A protein surface that mixes oily patches with charges of both signs asks two things of a binder: cover the hydrocarbon, and give any polar group it buries a partner to replace water. This was the problem posed by a mostly helical site on a DUF3717 domain-containing protein from Rhizobiaceae, and the binder set against it was a nanobody. The structures and binding effects described here may be plausible, but all were computed rather than measured.

The target: MSFLSDMALEQTEIDIVYRALDLWCREIGAPIDSTDGRDVATVLLALYKTGHTNETALLAAMRRINPEGPIPASR

The starting nanobody: EVQLVESGGGLVQPGGSLRLSCAASGVTSSSYAMGWFRQAPGKGREFVATHIRTRRIDRTNYADSVKGRFTISRDNAGNSVYLQMNSLRAEDTAVYYCLFISIKVSRGLIVYEYWGQGTQVTVSS

Structure prediction before any mutation:
Amino acid sequence: MSFLSDMALEQTEIDIVYRALDLWCREIGAPIDSTDGRDVATVLLALYKTGHTNETALLAAMRRINPEGPIPASR
Amino acid sequence: EVQLVESGGGLVQPGGSLRLSCAASGVTSSSYAMGWFRQAPGKGREFVATHIRTRRIDRTNYADSVKGRFTISRDNAGNSVYLQMNSLRAEDTAVYYCLFISIKVSRGLIVYEYWGQGTQVTVSS
């Protein structure tokens, strides 16, 4: 129970990442169900696994990786 | 489905080096993260390093305990990541696991999370 459960995300953890994704996508003006949304979600989930385990920490870490965001992506 | 094959573990003396490899097959997404976690006997799983790749982002992150000693990289042609481990210490002894994450956003997040079987790294004199 400790080893295997520590390797997989729980729904509450996914919800934290989803809230951060929602906020970021609103800031950049991108639909959450778009390619940009998928890319941001991928980064946020990886950052979660890195140890950024709350919404505020995730968004702060995301800003450090993407210093030009949350600027809407130009086409 | 994604499959991961780790290699490169072994026994090495303190101060030595090892290079771990993780080959991913079955990758269909252009946006994914790969990385390394480790677990020493009797301890929880610990983050080591990640490589994140999307259309716009190509970044690496490291645990503080390995910064300056470990380097994660990937080949340009394949979906493989490598972990170069230098200046190894006894506390680096662990089973090292490769992780692959990709995501589908639909009516929520669908997380595709794959783990390798692990490769043993032992740092001992």

Residues are numbered sequentially along each chain, not by an antibody scheme. At the start, the nanobody's CDR1 and CDR2 loops met a charged stretch of the target comprising D36, R38 and D39. CDR3 covered target I14, V17, Y18 and L45 and paired with K49, while the framework reached M7, K49 and T50. Each mutant was made from the best nanobody so far, the working design, and compared with it.

The first mutant, T54F + R56V in CDR2, was a poorer predicted binder. Binder T54 had rested against target D39, and R56 against target A73. The mutant could not be placed reliably on the target, so its contacts were unknown. Two greasy side chains may have been ill suited to an acidic neighborhood, but neither could be blamed alone.

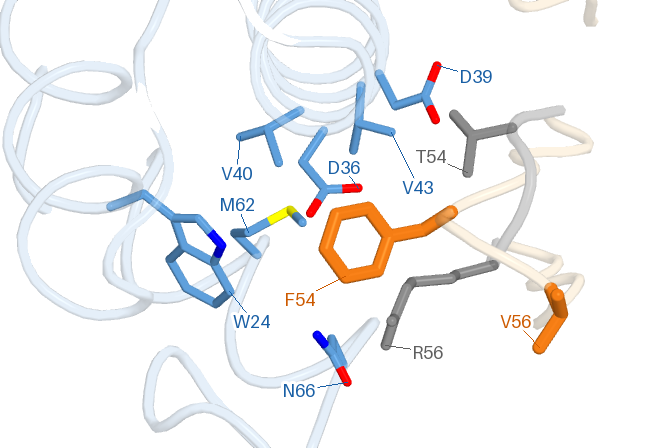
T54F + R56V near target D36, D39 and V43, with old side chains in gray, new ones in orange and target residues in blue. In every panel, a dashed line is a polar contact in that particular model; only those that persist from model to model count as bonds in the text.

With R55Q, also in CDR2, predicted affinity was about the same. The arginine had leaned on target T35 and formed salt bridges to D36 and D39, but it also sat near the like charge of target R38. Glutamine only grazed T35 and D39, while binder S30 gained a hydrogen bond to R38. That bond and the relief from repulsion may have offset the lost bridges. R55 stayed.

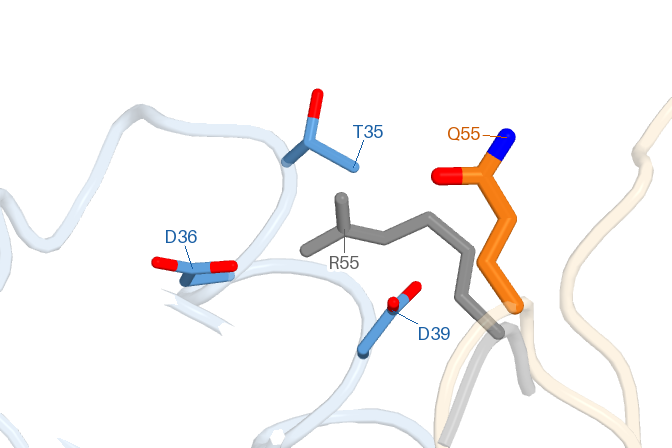
R55Q beside target T35, D36 and D39.

Computed binding went up with Y32H + L109F. In CDR1, residue 32 hardly reached target T42 as either tyrosine or histidine. In CDR3, leucine had lain against target I14, V17 and Y18, whereas phenylalanine met Y18, L21 and A41. A broad aromatic ring on this hydrophobic patch seemed the likelier source of the gain, though the edits were not tested separately. Both entered the working design, in which binder S31 also acquired a hydrogen bond to target R38.

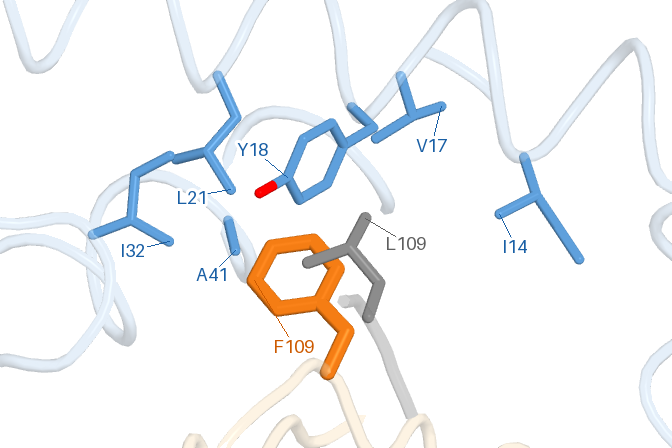
L109F among target I14, V17, Y18, L21 and A41.

The mutant H32T + F109Q was expected to be a much weaker binder. It gave no dependable bound structure. Because H32 had made so little contact, the probable cost lay in offering a polar amide to target Y18, L21 and A41 in place of the ring, although the threonine could have contributed.

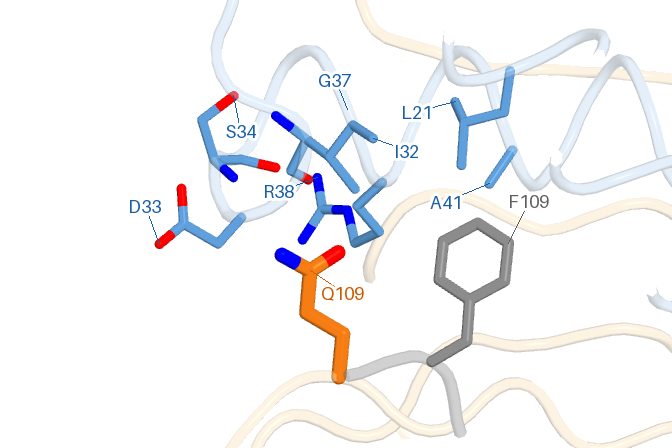
F109Q laid onto the earlier design's pose, near target L21, I32, R38 and A41.

Predicted affinity was far lower for S31D + F109G. Again the binding geometry was uncertain, but chemistry suggested two problems. Binder S31 had hydrogen-bonded to target R38 and D39, and an aspartate there could repel D39. Glycine at 109 left no side chain to cover the hydrophobic patch. Either edit, or both, could have been responsible.

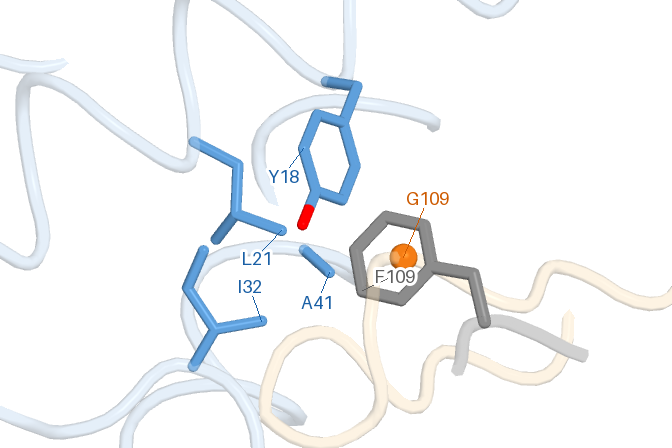
F109G overlaid on the earlier design's pose, with target Y18, L21, I32 and A41.

R55Y was computed to be strongly unfavorable. Tyrosine could not reproduce arginine's salt bridges to target D36 and D39, and no trustworthy model of the complex emerged. Since neutral glutamine had been tolerated, lost charge alone was a poor explanation. The rigid, bulky ring may have been the greater difficulty.

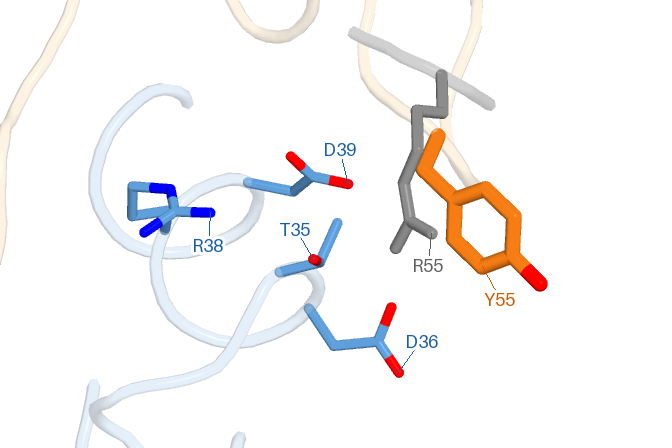
R55Y next to target T35, D36, R38 and D39.

At the neighboring position, R56I made computed binding go down. In the working design, binder R56 by now formed a salt bridge with target D36. Isoleucine gave that up for a glancing touch on target N66, and binder S31 lost its hydrogen bond to target R38. The edit apparently removed useful polar contacts and buried little hydrocarbon in return.

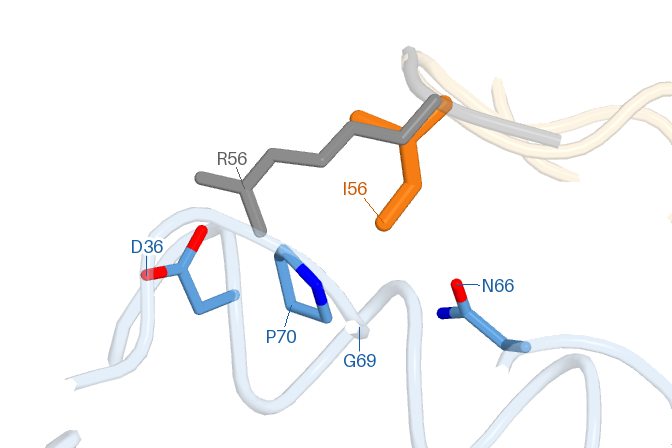
R56I with target D36, N66, G69 and P70.

The R55N mutant was a poorer predicted binder. Like glutamine, asparagine surrendered the salt bridges and merely brushed target T35 and D39. This time, however, binder S30 gained no hydrogen bond, S31 lost its bond to target R38, and I103 drew away from target T42. A new contact between binder R56 and target P72 evidently did not compensate. The shorter amide may have seated the loops less well.

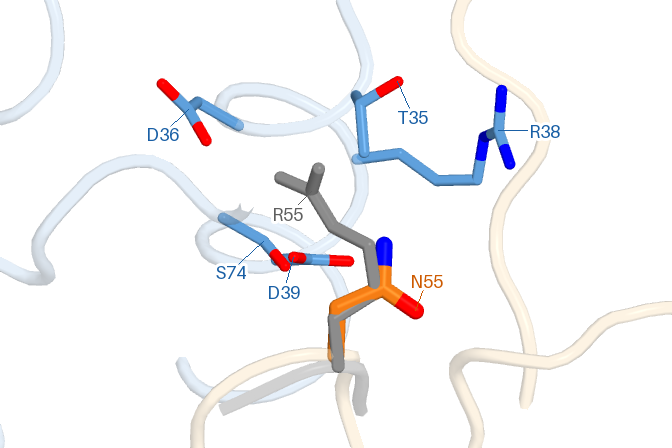
R55N near target T35, D36, R38 and D39.

For R56H + F109M, predicted affinity was lower. Histidine only skimmed target D36 and D39, where arginine had made a salt bridge to D36. Methionine left target L21 and A41 and settled on I14, V17 and Y18, much as the original leucine had. Binder V105 and V111 picked up hydrophobic contacts, but S31 let go of target R38. The lost charge and the lost ring were both plausible causes.

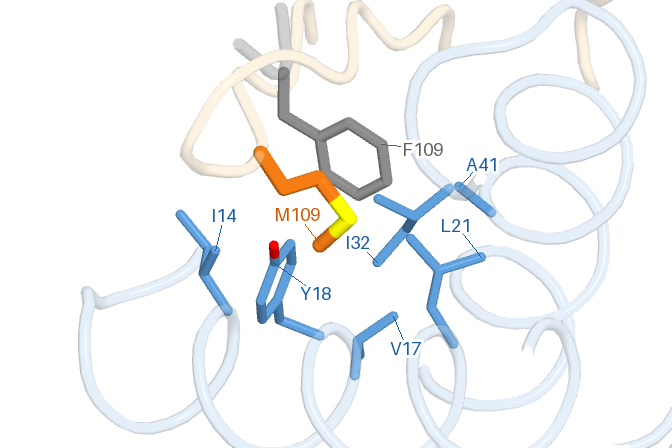
F109M among target I14, V17, Y18, L21 and A41.

T50I, in the binder's CDR2, was computed to be favorable. The threonine had scarcely reached the target's own T50, whereas isoleucine pressed against both that residue and target A46. Isoleucine keeps threonine's branched shape but replaces the hydroxyl with a longer, nonpolar arm, which probably filled a gap over the helix. The edit was carried forward.

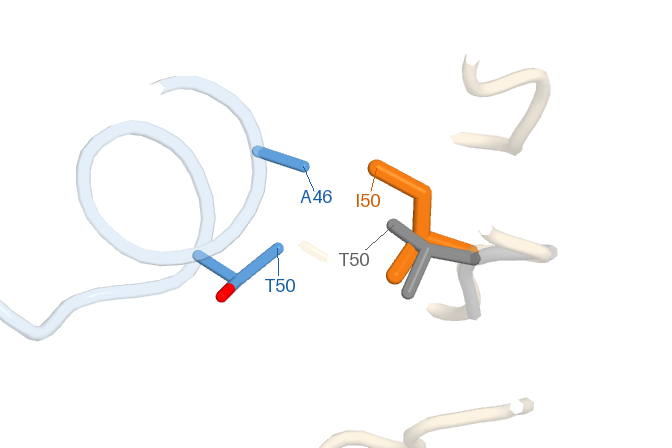
Binder T50I opposite target A46 and T50.

In CDR3, I103Y gave a mutant expected to be a weaker binder. Isoleucine had sat against target R38, A41, T42 and L45. Tyrosine kept all but T42 and added a hydrogen bond to the R38 backbone. Elsewhere the effects were mixed: binder T54 and F109 gained contacts, while S31 and V105 lost interactions with target R38. The large ring may have crowded the helix, costing more than its hydrogen bond returned.

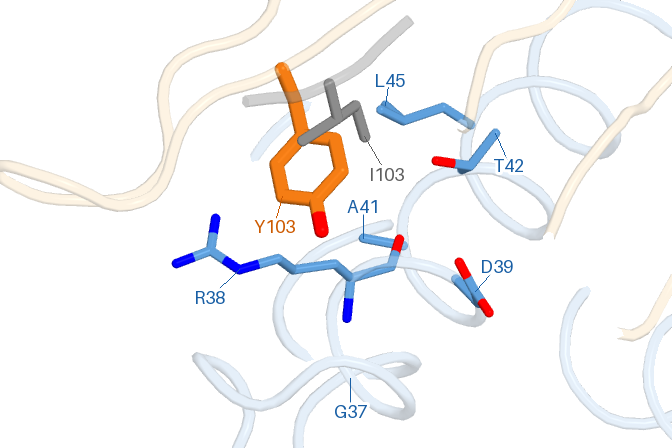
I103Y against target R38, A41, T42 and L45.

I101V left computed binding essentially unchanged. Isoleucine had touched target L45 and K49, and the shorter valine reached only L45. The nanobody also shifted, bringing its F109 onto target I14 and taking its Y114 off target F3. Gains and losses seemed to cancel, and the working design kept I101.

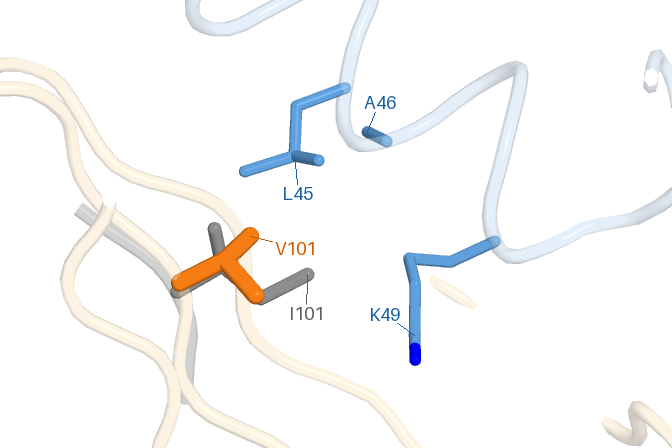
I101V beside target L45, A46 and K49.

Predicted affinity was lower with E113D, further along CDR3. Aspartate preserved the salt bridge to target K49 and added a contact with M7. However, binder S31 lost its hydrogen bond to target R38, and binder Y114 parted from target F3. Holding the same bridge with a side chain one carbon shorter may have pulled the rest of the interface out of position.

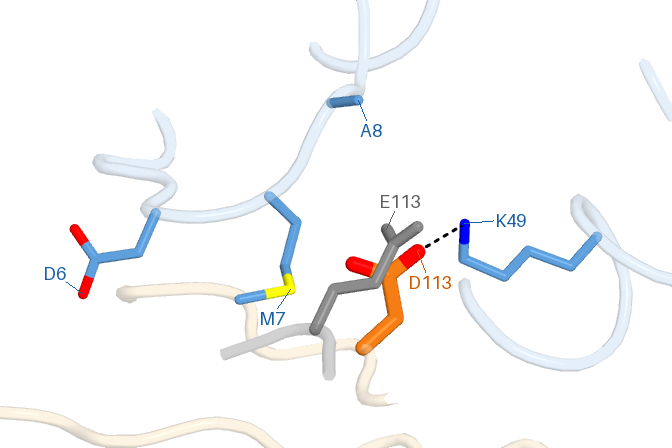
E113D with target D6, M7, A8 and K49.

The I103V mutant was a better predicted binder. Valine still met target R38, A41 and L45 but released T42, which binder T54 now touched. Binder S31 closed onto target R38 and binder R45 onto target M7, although contacts with target D33 and F3 were lost. Set beside the tyrosine result, this suggested that less bulk at 103 let the surrounding residues settle better. V103 joined the working design.

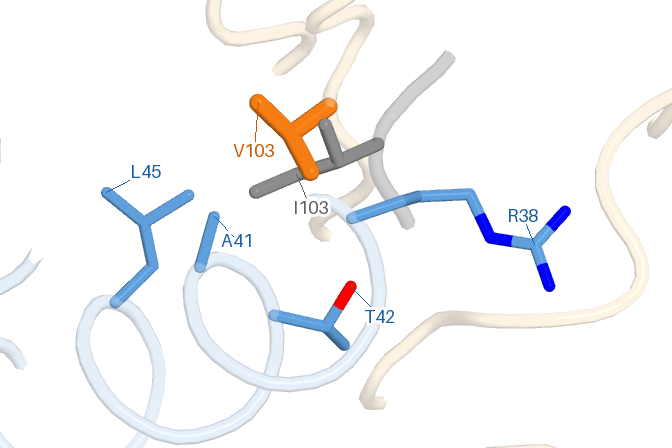
I103V facing target R38, A41, T42 and L45.

Computed binding went down sharply with S31F in CDR1. Serine had hydrogen-bonded to both target R38 and D39, while phenylalanine only lay against R38. Binder V105 and V111 also lost their contacts with target G37 and I14, respectively. A small hydroxyl can both donate and accept hydrogen bonds, which probably suited these opposite charges far better than a large nonpolar ring did.

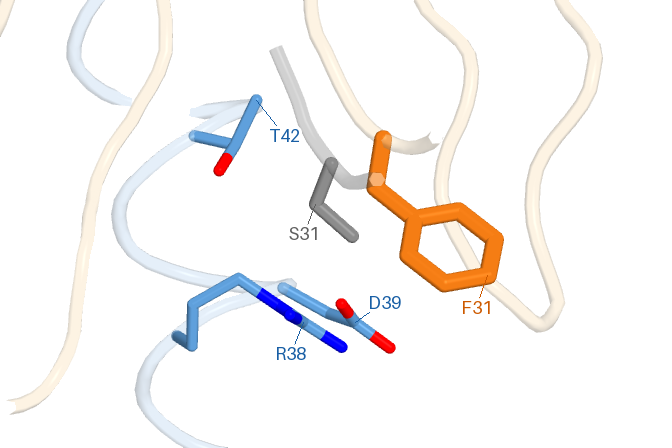
S31F next to target R38, D39 and T42.

S106H, in CDR3, was computed to be roughly neutral. Serine had been almost out of reach of target D33, and histidine both rested on it and formed a hydrogen bond. The added contacts did not explain the flat result, though a polar contact may gain little when water can do the same job. S106 was retained.

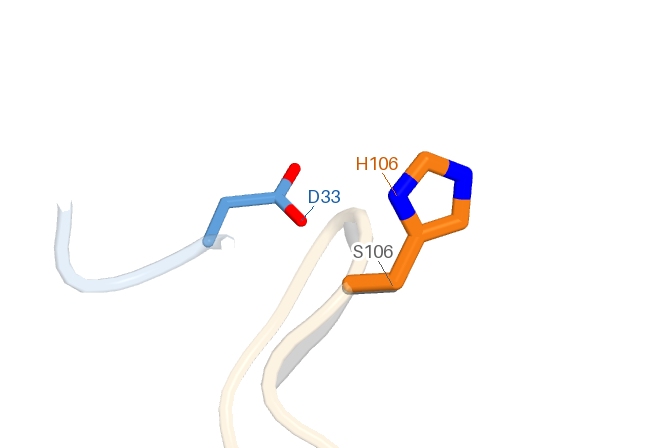
S106H beside target D33.

With V103G, predicted affinity was higher. Valine's contacts with target R38, A41 and L45 disappeared, and the glycine backbone formed a hydrogen bond to T42. Binder F109 gained a contact with target V17, and binder K104 came against target R38 despite their like charges. Binder S31 lost its hold on R38, and T54 its contact with T42. Removing the side chain probably let the CDR3 main chain approach the helix, or adopt a shape that valine resisted. The edit was kept.

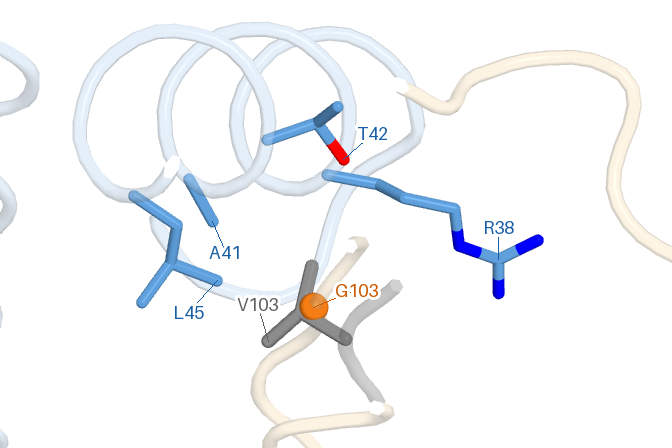
V103G near target R38, A41, T42 and L45.

That mutant was the best design overall. It differed from the start by Y32H + T50I + I103G + L109F and was expected to be a far stronger binder, with a confidently modelled interface.

The final nanobody: EVQLVESGGGLVQPGGSLRLSCAASGVTSSSHAMGWFRQAPGKGREFVAIHIRTRRIDRTNYADSVKGRFTISRDNAGNSVYLQMNSLRAEDTAVYYCLFISGKVSRGFIVYEYWGQGTQVTVSS

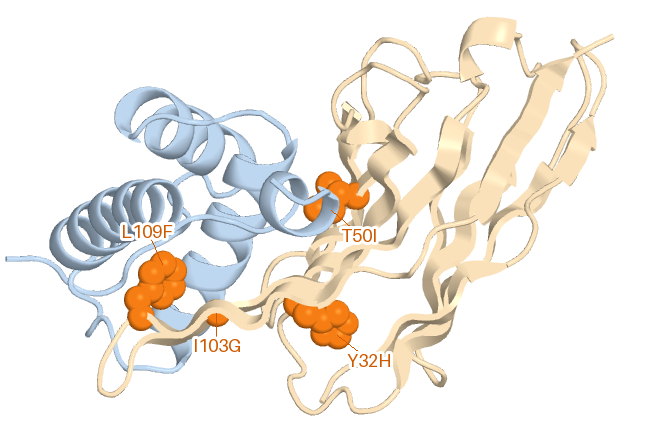
The whole final complex, with the target in pale blue, the nanobody in pale orange and the side chains that differ from the start as orange spheres.

For this target, the predictions favored hydrophobic cover in specific places. Binder F109 ended up spanning target I14, V17, Y18, L21, A41 and L45, supported by binder I101 and V111. Every mutant that replaced the ring fared worse, though each also carried another edit. Isoleucine suited binder position 50, over target A46 and T50. Position 103 preferred less bulk: tyrosine did worse than isoleucine, valine better, and glycine best, with its backbone bonded to target T42.

Around the target's charges, the predictions favored polar side chains of suitable length. These were a small hydroxyl at binder 31 for target D39, a long, flexible arginine or glutamine at 55, arginine at 56, and glutamate rather than aspartate at 113 for target K49. They argued against aromatic rings at binder 31, 55 and 103, greasy replacements at 56, and shorter side chains at 55 and 113.